Client: The problem here is a mixed surface. Greasy side chains run along helices on the target, with acids, amides and a tyrosine among them. A binder has to cover the grease without stranding the polar groups. The target is 7-carboxy-7-deazaguanine synthase from unclassified Alphaproteobacteria, and the binder is a 90-residue minibinder.
Target sequence: MLGRNQIREVIQEDTGVFQIKSIVASFKGDEPYCGAPAIFVNFGGCNLACNFCDTDFEDFIDMKNDEIIQKINGLSLNNQGKRVRNLVVLTGGEPLRQPISHLCNLIVDQGFAVLIETNGTIFRNISPKCEILISPKNTGSGYSFIRDDLLRRAIAIKFVISKSHPLYQKVPDIGQSRYNTKVYLQPMDEFDIIKNLNNLQYILEIAEETGYYYNIQTQKIIGLS
Starting binder: MSEELKRLVELLKKNGNPSELLKEAVDFLLKMVEGDDVDPDDVEAALEELRRILKDNKIKPENRQVVKQIITILERVLQVLRKRKKKKKS

Folding the sequences together gives this model.
């Protein structure tokens, strides 16, 4: 299902209503915070179209601030009413396509740690208490420029790498070296065990040459379909 | 368990350098899967052994995460090999 997502415009006004694909409790399957129990808020739509996106973000609904907070709080609890999930991951399409600054404050005010996974192309005035992971997108003509104001505060940048795909073979320097940003290399899931192992072998070679970190998505190992 | 898989298990028990261990294990697993003659029962035996040495705390602490990652890859390999075996019987 690669490259199916439509380009969606950046939403300017905060009406308190957001386009949400899903809100689910799970474990963080990759770095940072691999193994952490978390709540994933998957935002609908992306401002970029990339040739190899592994997820569909087009089937979303509208949710108000209080509905999102109520869902997060509910999912944070085990069946005994104890809070066992303290990390909220804002991800999905492109969270910063939507004006989430106030929503982030509300989530922080509930006592959660917040990680935002973004393509890095849109600025929002996000609480310094939130952490940012940048996953740059390649739209067929190269990687999009990443905003300097996001790079300065990002805890890491993540590149998806494929040995055989020319658009994803090389790790670009799109500004991360300026701030000595931690770089994660993630092997592309091409839905073939040999290709996937070749990609993993390849990123380990790159990591040895560069000092970058490898990142394996444990949640994607389980199934083919 | 094949001699190749026995060597992988011994590698995972003894190596003290996590990055080298992962690289060597992945190189080994890739060659094994490309060979196309891996018996799923041998992979399952290797998985049982690796789970046992993790439970018995026989892995150096710095390598425990790498061993867990290799177990996950082997579980995926086992799924693929079992699909191949069912396909040949049809």
């Amino acid at each position: 299902m690669l490259g199916r997502n439509q380009i969606r415009e950046v939403i300017q006004e905060d009406t308190g209503v957001f386009q949400i694909k899903s809100i689910v409790a799970s474990f963080k399957g990759d770095e940072p915070y691999c193994g952490a129990p978390a709540i994933f808020v998957n935002f609908g739509g992306c401002n970029l179209a990339c040739n190899f996106c592994d997820t569909d973000f087009e089937d979303f609904i509208d949710m108000k601030n209080d509905e999102i907070i109520q869902k997060i709080n509910g999912l944070s609890l085990n069946n005994q009413g104890k809070r066992v999930r303290n990390l909220v991951v804002l991800t999905g399409g492109e969270p910063l396509r939507q004006p989430i600054s106030h929503l982030c404050n509300l989530i922080v005010d509930q006592g959660f740690a917040v990680l935002i996974e973004t393509n890095g192309t849109i600025f929002r005035n996000i609480s310094p208490k939130c952490e940012i992971l940048i996953s740059p997108k390649n739209t067929g003509s190269g990687y999009s420029f990443i905003r300097d104001d996001l790079l300065r505060r990002a805890i890491a940048i993540k590149f998806v790498i494929s040995k055989s795909h020319p658009l994803y073979q090389k790790v670009p320097d799109i500004g991360q070296s300026r701030y000595n940003t931690k770089v994660y290399l993630q092997p592309m899931d091409e839905f073939d065990i040999i290709k996937n192992l070749n990609n993993l072998q390849y990123i380990l070679e790159i990591a040895e040459e560069t000092g970058y970190y490898y990142n394996i998505q444990t949640q994607k190992i389980i199934g083919l379909s | 368990m094949s001699e190749e898989l026995k060597r992988l298990v011994e590698l995972l028990k003894k190596n003290g350098n996590p990055s080298e261990l992962l690289k060597e294990a992945v190189d080994f697993l890739l060659k094994m899967v490309e060979g196309d003659d891996v018996d799923p029962d041998d992979v399952e035996a290797a998985l049982e052994e690796l789970r046992r040495i993790l439970k018995d705390n026989k892995i150096k602490p710095e390598n425990r995460q790498v061993v867990k990652q290799i177990i996950t890859i082997l579980e995926r390999v086992l799924q693929v090999l079992r699909k191949r075996k069912k396909k040949k019987k049809s």

Consultant: Structures and binding effects alike are computed here; none of them is a laboratory measurement. In the starting model, binder helices 2 and 4 make the interface. L22, V26, L30 and V33 on helix 2 cover target L204, L200, L197 and I194, while K23 pairs with target E208. On helix 4, Q69 meets target Y214, and R76, V77 and V80 lie against target I193.

Client: Trial 1 is V33->L, on helix 2. What does V33 do, and does a longer side chain matter?

Consultant: V33 rests against target I194. Predicted affinity stays level, so the parent stands. L33 keeps the same contact, probably because both side chains are greasy and I194 accepts either.

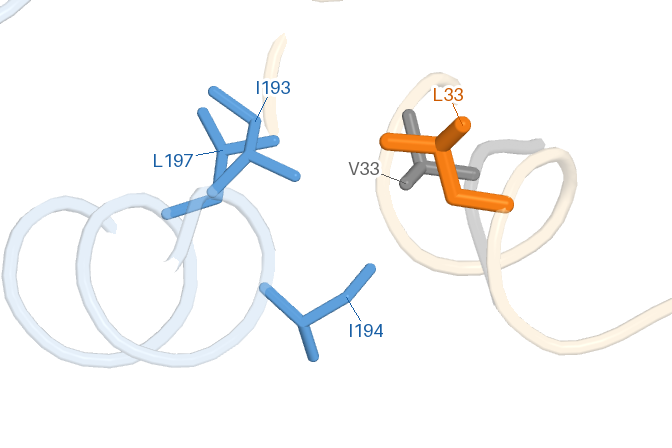
Close-up of V33->L beside target I193, I194 and L197, with the old side chain gray, the new one orange and the target blue. Throughout, dashed lines are the polar contacts of just the one model drawn; the text goes by what most predictions agree on, which may be fewer bonds.

Client: Trial 2 combines K23->F, L30->V and V77->K. What is at stake?

Consultant: K23 forms a salt bridge with target E208, L30 covers L197 and N198, and V77 touches I193. The triple variant is a much poorer predicted binder, and the parent is kept. Its modelled interface is too uncertain to read new contacts. Losing the positive partner of E208 may contribute, but the three substitutions are not separated.

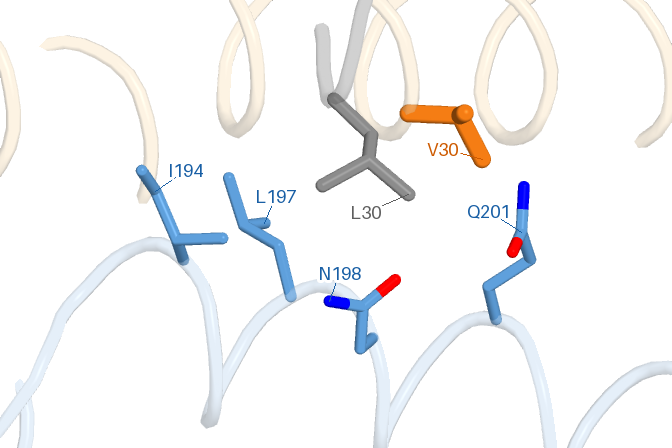
Close-up of L30->V, laid onto the earlier design's pose, near target I194, L197, N198 and Q201.

Client: Trial 3 is E20->H, T72->R and R76->Y. Do these reach the target?

Consultant: E20 has no lasting contact, T72 touches target I221, and R76 lies along I193. The model predicts no real change, so none is carried forward. H20 still touches nothing, R72 shifts to T218, and Y76 reaches I193 and I222, while V33 loses I194. Perhaps the aromatic contact gained at 76 is offset by that loss.

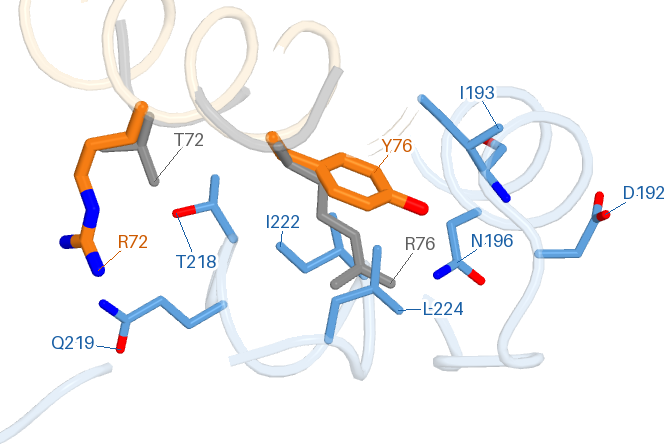
Close-up of T72->R and R76->Y, with target I193, T218, Q219, I221 and I222 among the residues drawn.

Client: Trial 4 is a single substitution, L22->M on helix 2. Is there anything to separate two greasy residues?

Consultant: L22 sits against target L204 and Y214. With methionine the design is expected to be a stronger binder, and it becomes the parent. M22 keeps both contacts, so the contact list does not explain the gain; methionine's more flexible side chain may simply fit better.

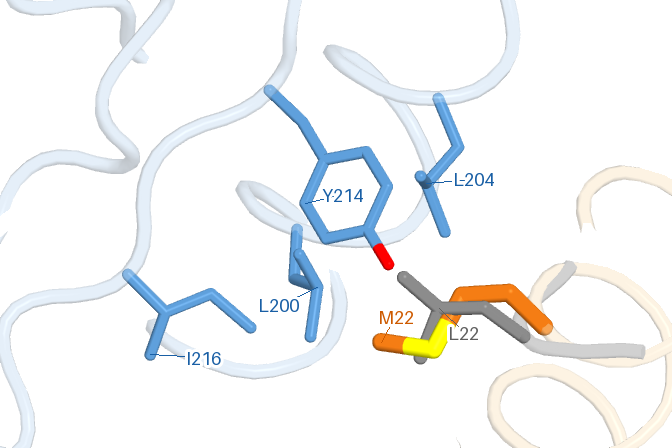
Close-up of L22->M beside target L200, L204, Y214 and I216.

Client: Trial 5 is K23->R, one positive charge for another. What does K23 hold in the new parent?

Consultant: It touches target L204 and forms the salt bridge with E208. Predicted affinity barely moves, and K23 stays. R23 retains the salt bridge but gives up L204; M22 gains L200, and V80 loses I193. The preserved charge pairing is the likely reason for so little change.

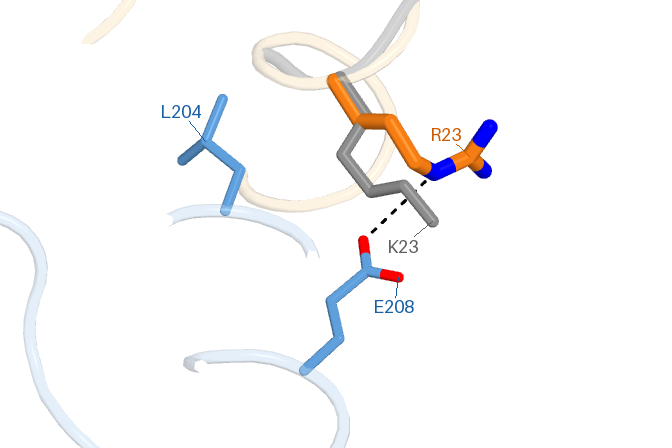
Close-up of K23->R with target L204 and E208.

Client: Trial 6 groups L30->E, E34->D and R76->K. What do the old residues touch?

Consultant: L30 covers target L197 and N198, E34 lies against I194, and R76 has only marginal contact with I193 and I221. There is a large predicted loss, and all three are dropped. No reliable new contacts can be read. An acid facing greasy L197 is a plausible cost, though the trial cannot assign blame.

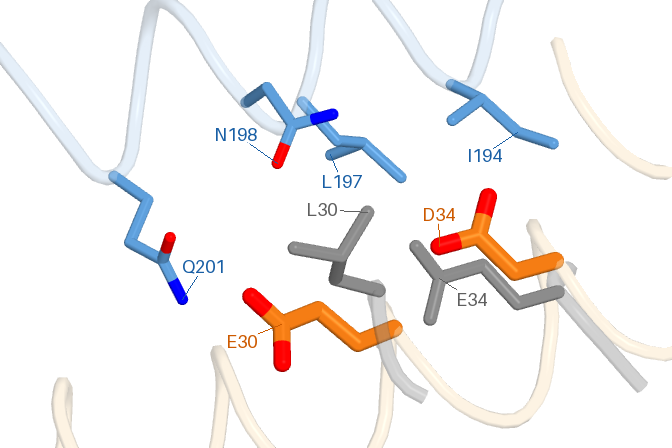
Close-up of L30->E and E34->D, laid onto the earlier design's pose, near target I194, L197, N198 and Q201.

Client: Trial 7 is S19->L at helix 2, D36->P in a loop and R76->L on helix 4. Only R76 seems near the target?

Consultant: Yes, and only marginally, at target I193 and I221; S19 and D36 make no lasting contact. The combination is a better predicted binder, and all three substitutions join the parent. L19 now covers L204 and E208, and L76 meets Q219 and I222, while P36 still touches nothing. Q69 gains T218, but T72 loses I221 and V80 loses I193. Added greasy contact probably helps, with the individual shares unknown.

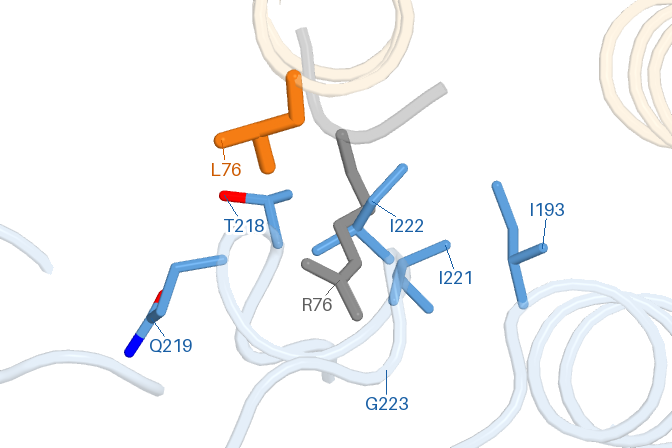
Close-up of R76->L with target I193, T218, Q219, I221 and I222.

Client: Trial 8 is G35->S, in the loop after helix 2. Does it touch anything?

Consultant: G35 has no steady contact with the target. The prediction is essentially unchanged, and glycine stays. S35 makes no contact either. Nearby, L29 gains target L197, while K23 loses E208, L30 loses N198 and V33 loses L197. A small side chain pointing at no target residue would be expected to matter little.

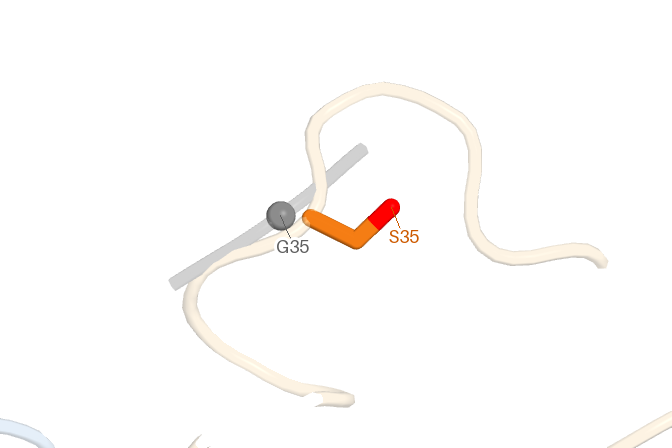
Close-up of G35->S, where no target residue is close enough to be drawn.

Client: Trial 9 is V66->T on helix 4, similar in size but more polar. What is V66 near?

Consultant: It only grazes target Y214. The two versions come out about equal, so V66 remains. T66 grazes Y214 in the same way. L19 gains Y214 and V33 moves from L197 to I193 and I194, but Q69 loses its hydrogen bond to Y214. Such a slight contact probably leaves little to gain or lose.

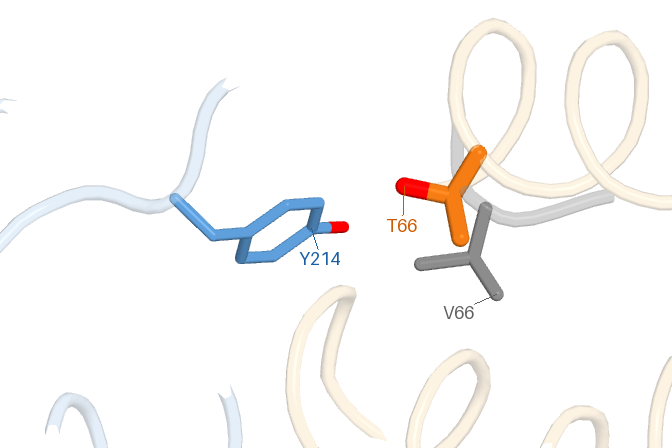
Close-up of V66->T beside target Y214.

Client: Trial 10 is K23->T, L30->Q and Q69->L. What do these three do in the parent?

Consultant: K23 touches target L204 and bridges to E208; L30 covers I194, L197 and N198; Q69 hydrogen-bonds to Y214 and touches I216 and T218. Predicted affinity falls sharply, and the parent is unchanged. The variant's interface is not modelled confidently enough to list contacts. Threonine cannot replace lysine's charge, which may matter, but the effects remain entangled.

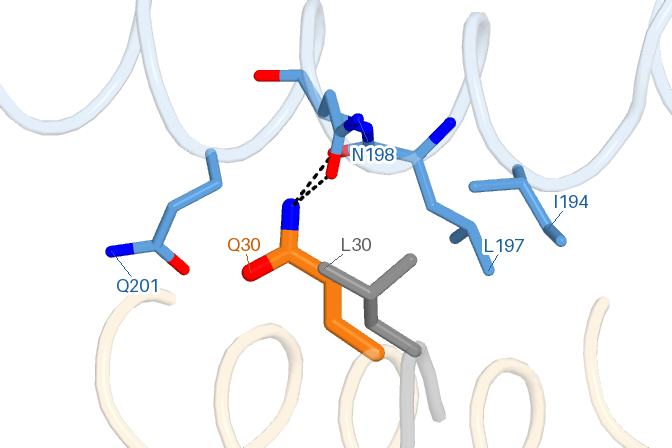
Close-up of L30->Q near target I194, L197, N198 and Q201.

Client: Trial 11 brings V66->T back, with N63->A and Q65->R, all on helix 4. What do they touch beforehand?

Consultant: N63 and Q65 have no steady target contact, and V66 grazes Y214. This set gives a predicted gain, and all three are carried forward. R65 forms a salt bridge with target E31; A63 touches nothing, and T66 still grazes Y214. L19 gains Y214, L29 gains L197 and V33 gains I193, while L30 loses N198, V33 loses L197 and Q69 loses its hydrogen bond to Y214. The new charge pair is a likely contributor. V66->T alone was neutral in trial 9, but N63->A is never isolated.

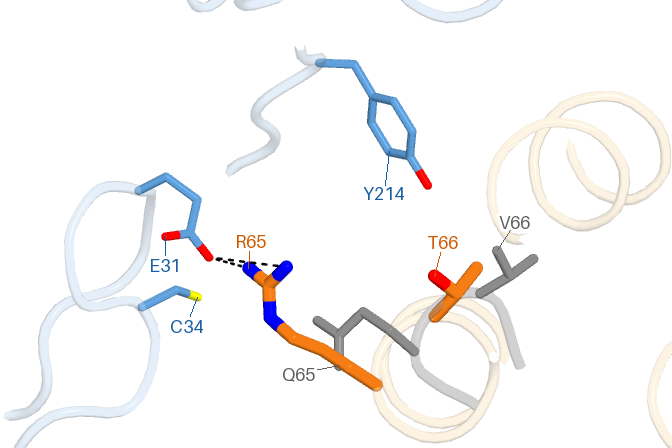
Close-up of Q65->R and V66->T with target E31, C34 and Y214.

Client: Trial 12 is L19->R, Q69->L and L76->V. What is being exchanged?

Consultant: L19 covers target L204, E208 and Y214; Q69 touches I216 and T218; L76 touches Q219 and I222. The variant is expected to be a far weaker binder, and the parent holds. R19's side chain hydrogen-bonds to the backbone of A207 and Y212, L69 only grazes I216 and T218, and V76 shifts to I221 and L224. K23 also loses L204. Those hydrogen bonds may not repay the lost greasy cover, though no single substitution can be blamed.

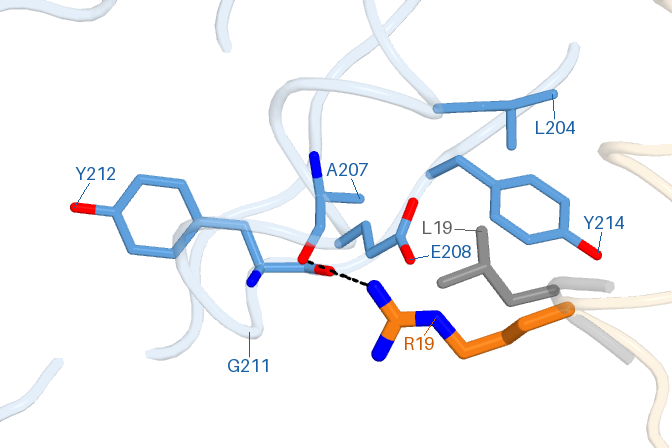
Close-up of L19->R with target L204, A207, E208, Y212 and Y214.

Client: Trial 13 is L19->A, L30->F and V80->A. All stay uncharged, so what changes?

Consultant: Mostly size. L19 covers target L204, E208 and Y214, L30 covers L197 and Q201, and V80 touches I222. Here the predicted loss is large, and nothing is adopted. A19 only grazes Y214, A80 touches nothing, and F30 meets L197 and N198. V26 and D27 both lose Q201, and I73 loses I221. Alanine is probably too small to keep the cover at 19 and 80; the part played by F30 is unclear.

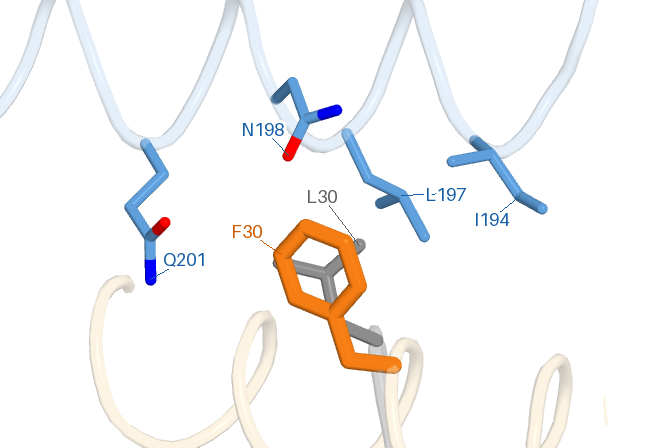
Close-up of L30->F near target I194, L197, N198 and Q201.

Client: Trial 14 is E20->R on helix 2, a reversal of charge. Does the target notice?

Consultant: E20 has no lasting target contact. Predicted affinity is about the same, and E20 stays. R20 makes no contact either, which probably explains the indifference.

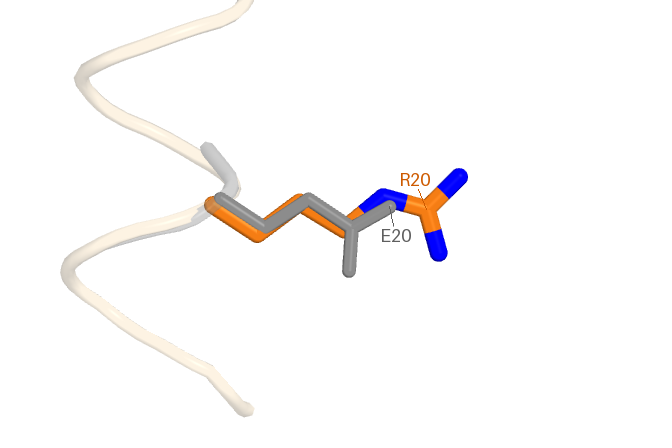
Close-up of E20->R, where no target residue is close enough to be drawn.

Client: Trial 15 is P18->Y, K23->R and E34->V, all on helix 2. What do the old residues contribute?

Consultant: P18 grazes target Y214, K23 touches L204 and bridges to E208, and E34 lies against I194. The set is a markedly poorer predicted binder, and the parent survives. New contacts cannot be read with confidence. K23->R alone was neutral in trial 5, so suspicion leans towards P18->Y, E34->V or the combination, without proof.

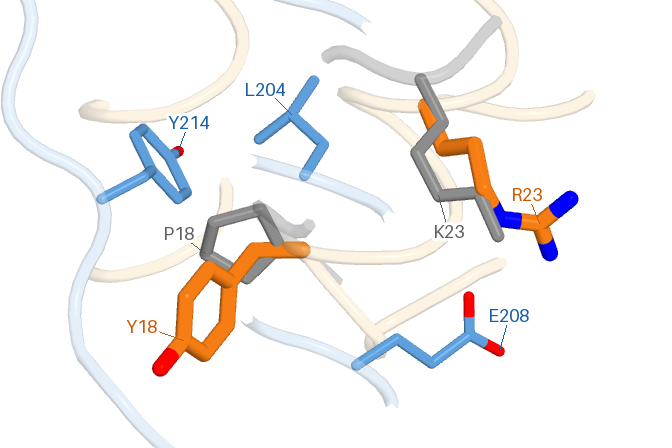
Close-up of P18->Y and K23->R with target L204, E208 and Y214.

Client: Which design comes out on top?

Consultant: The parent set in trial 11. It carries S19->L, L22->M, D36->P, N63->A, Q65->R, V66->T and R76->L, and is predicted to bind far better than the start, with a confidently modelled interface.
Final binder: MSEELKRLVELLKKNGNPLELMKEAVDFLLKMVEGPDVDPDDVEAALEELRRILKDNKIKPEARRTVKQIITILELVLQVLRKRKKKKKS

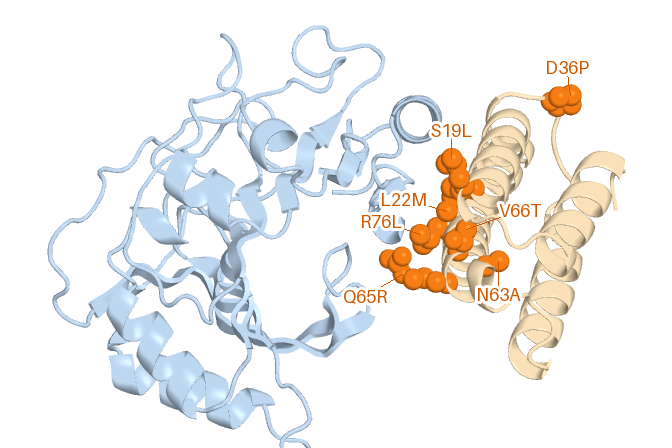
The whole final complex, with the target pale blue, the binder pale orange and the side chains that differ from the start shown as orange spheres.

Client: So what does this target want from a binder?

Consultant: The predictions favor a greasy helix 2 face: L19, M22, V26, L30 and V33 against target L204, Y214, L200, L197 and I194. Position 33 accepts valine or leucine. At 30, keep leucine: valine, glutamate, glutamine and phenylalanine all appear in much poorer sets, though never alone. At 19, arginine and alanine carry the same warning.

Position 23 wants a positive charge for target E208, and lysine or arginine serves. D27, never varied, hydrogen-bonds to target Q201. On helix 4, R65 offers a second charge pair, with target E31, and L76 adds greasy contact. Keeping Q69 looks prudent, since both sets with leucine there fall, as does keeping V77 and V80, whose replacements by lysine and alanine appear only in losing sets.

Avoid putting charge on the greasy face or shrinking its side chains. Expect little from positions 20 and 35, which touch nothing on the target.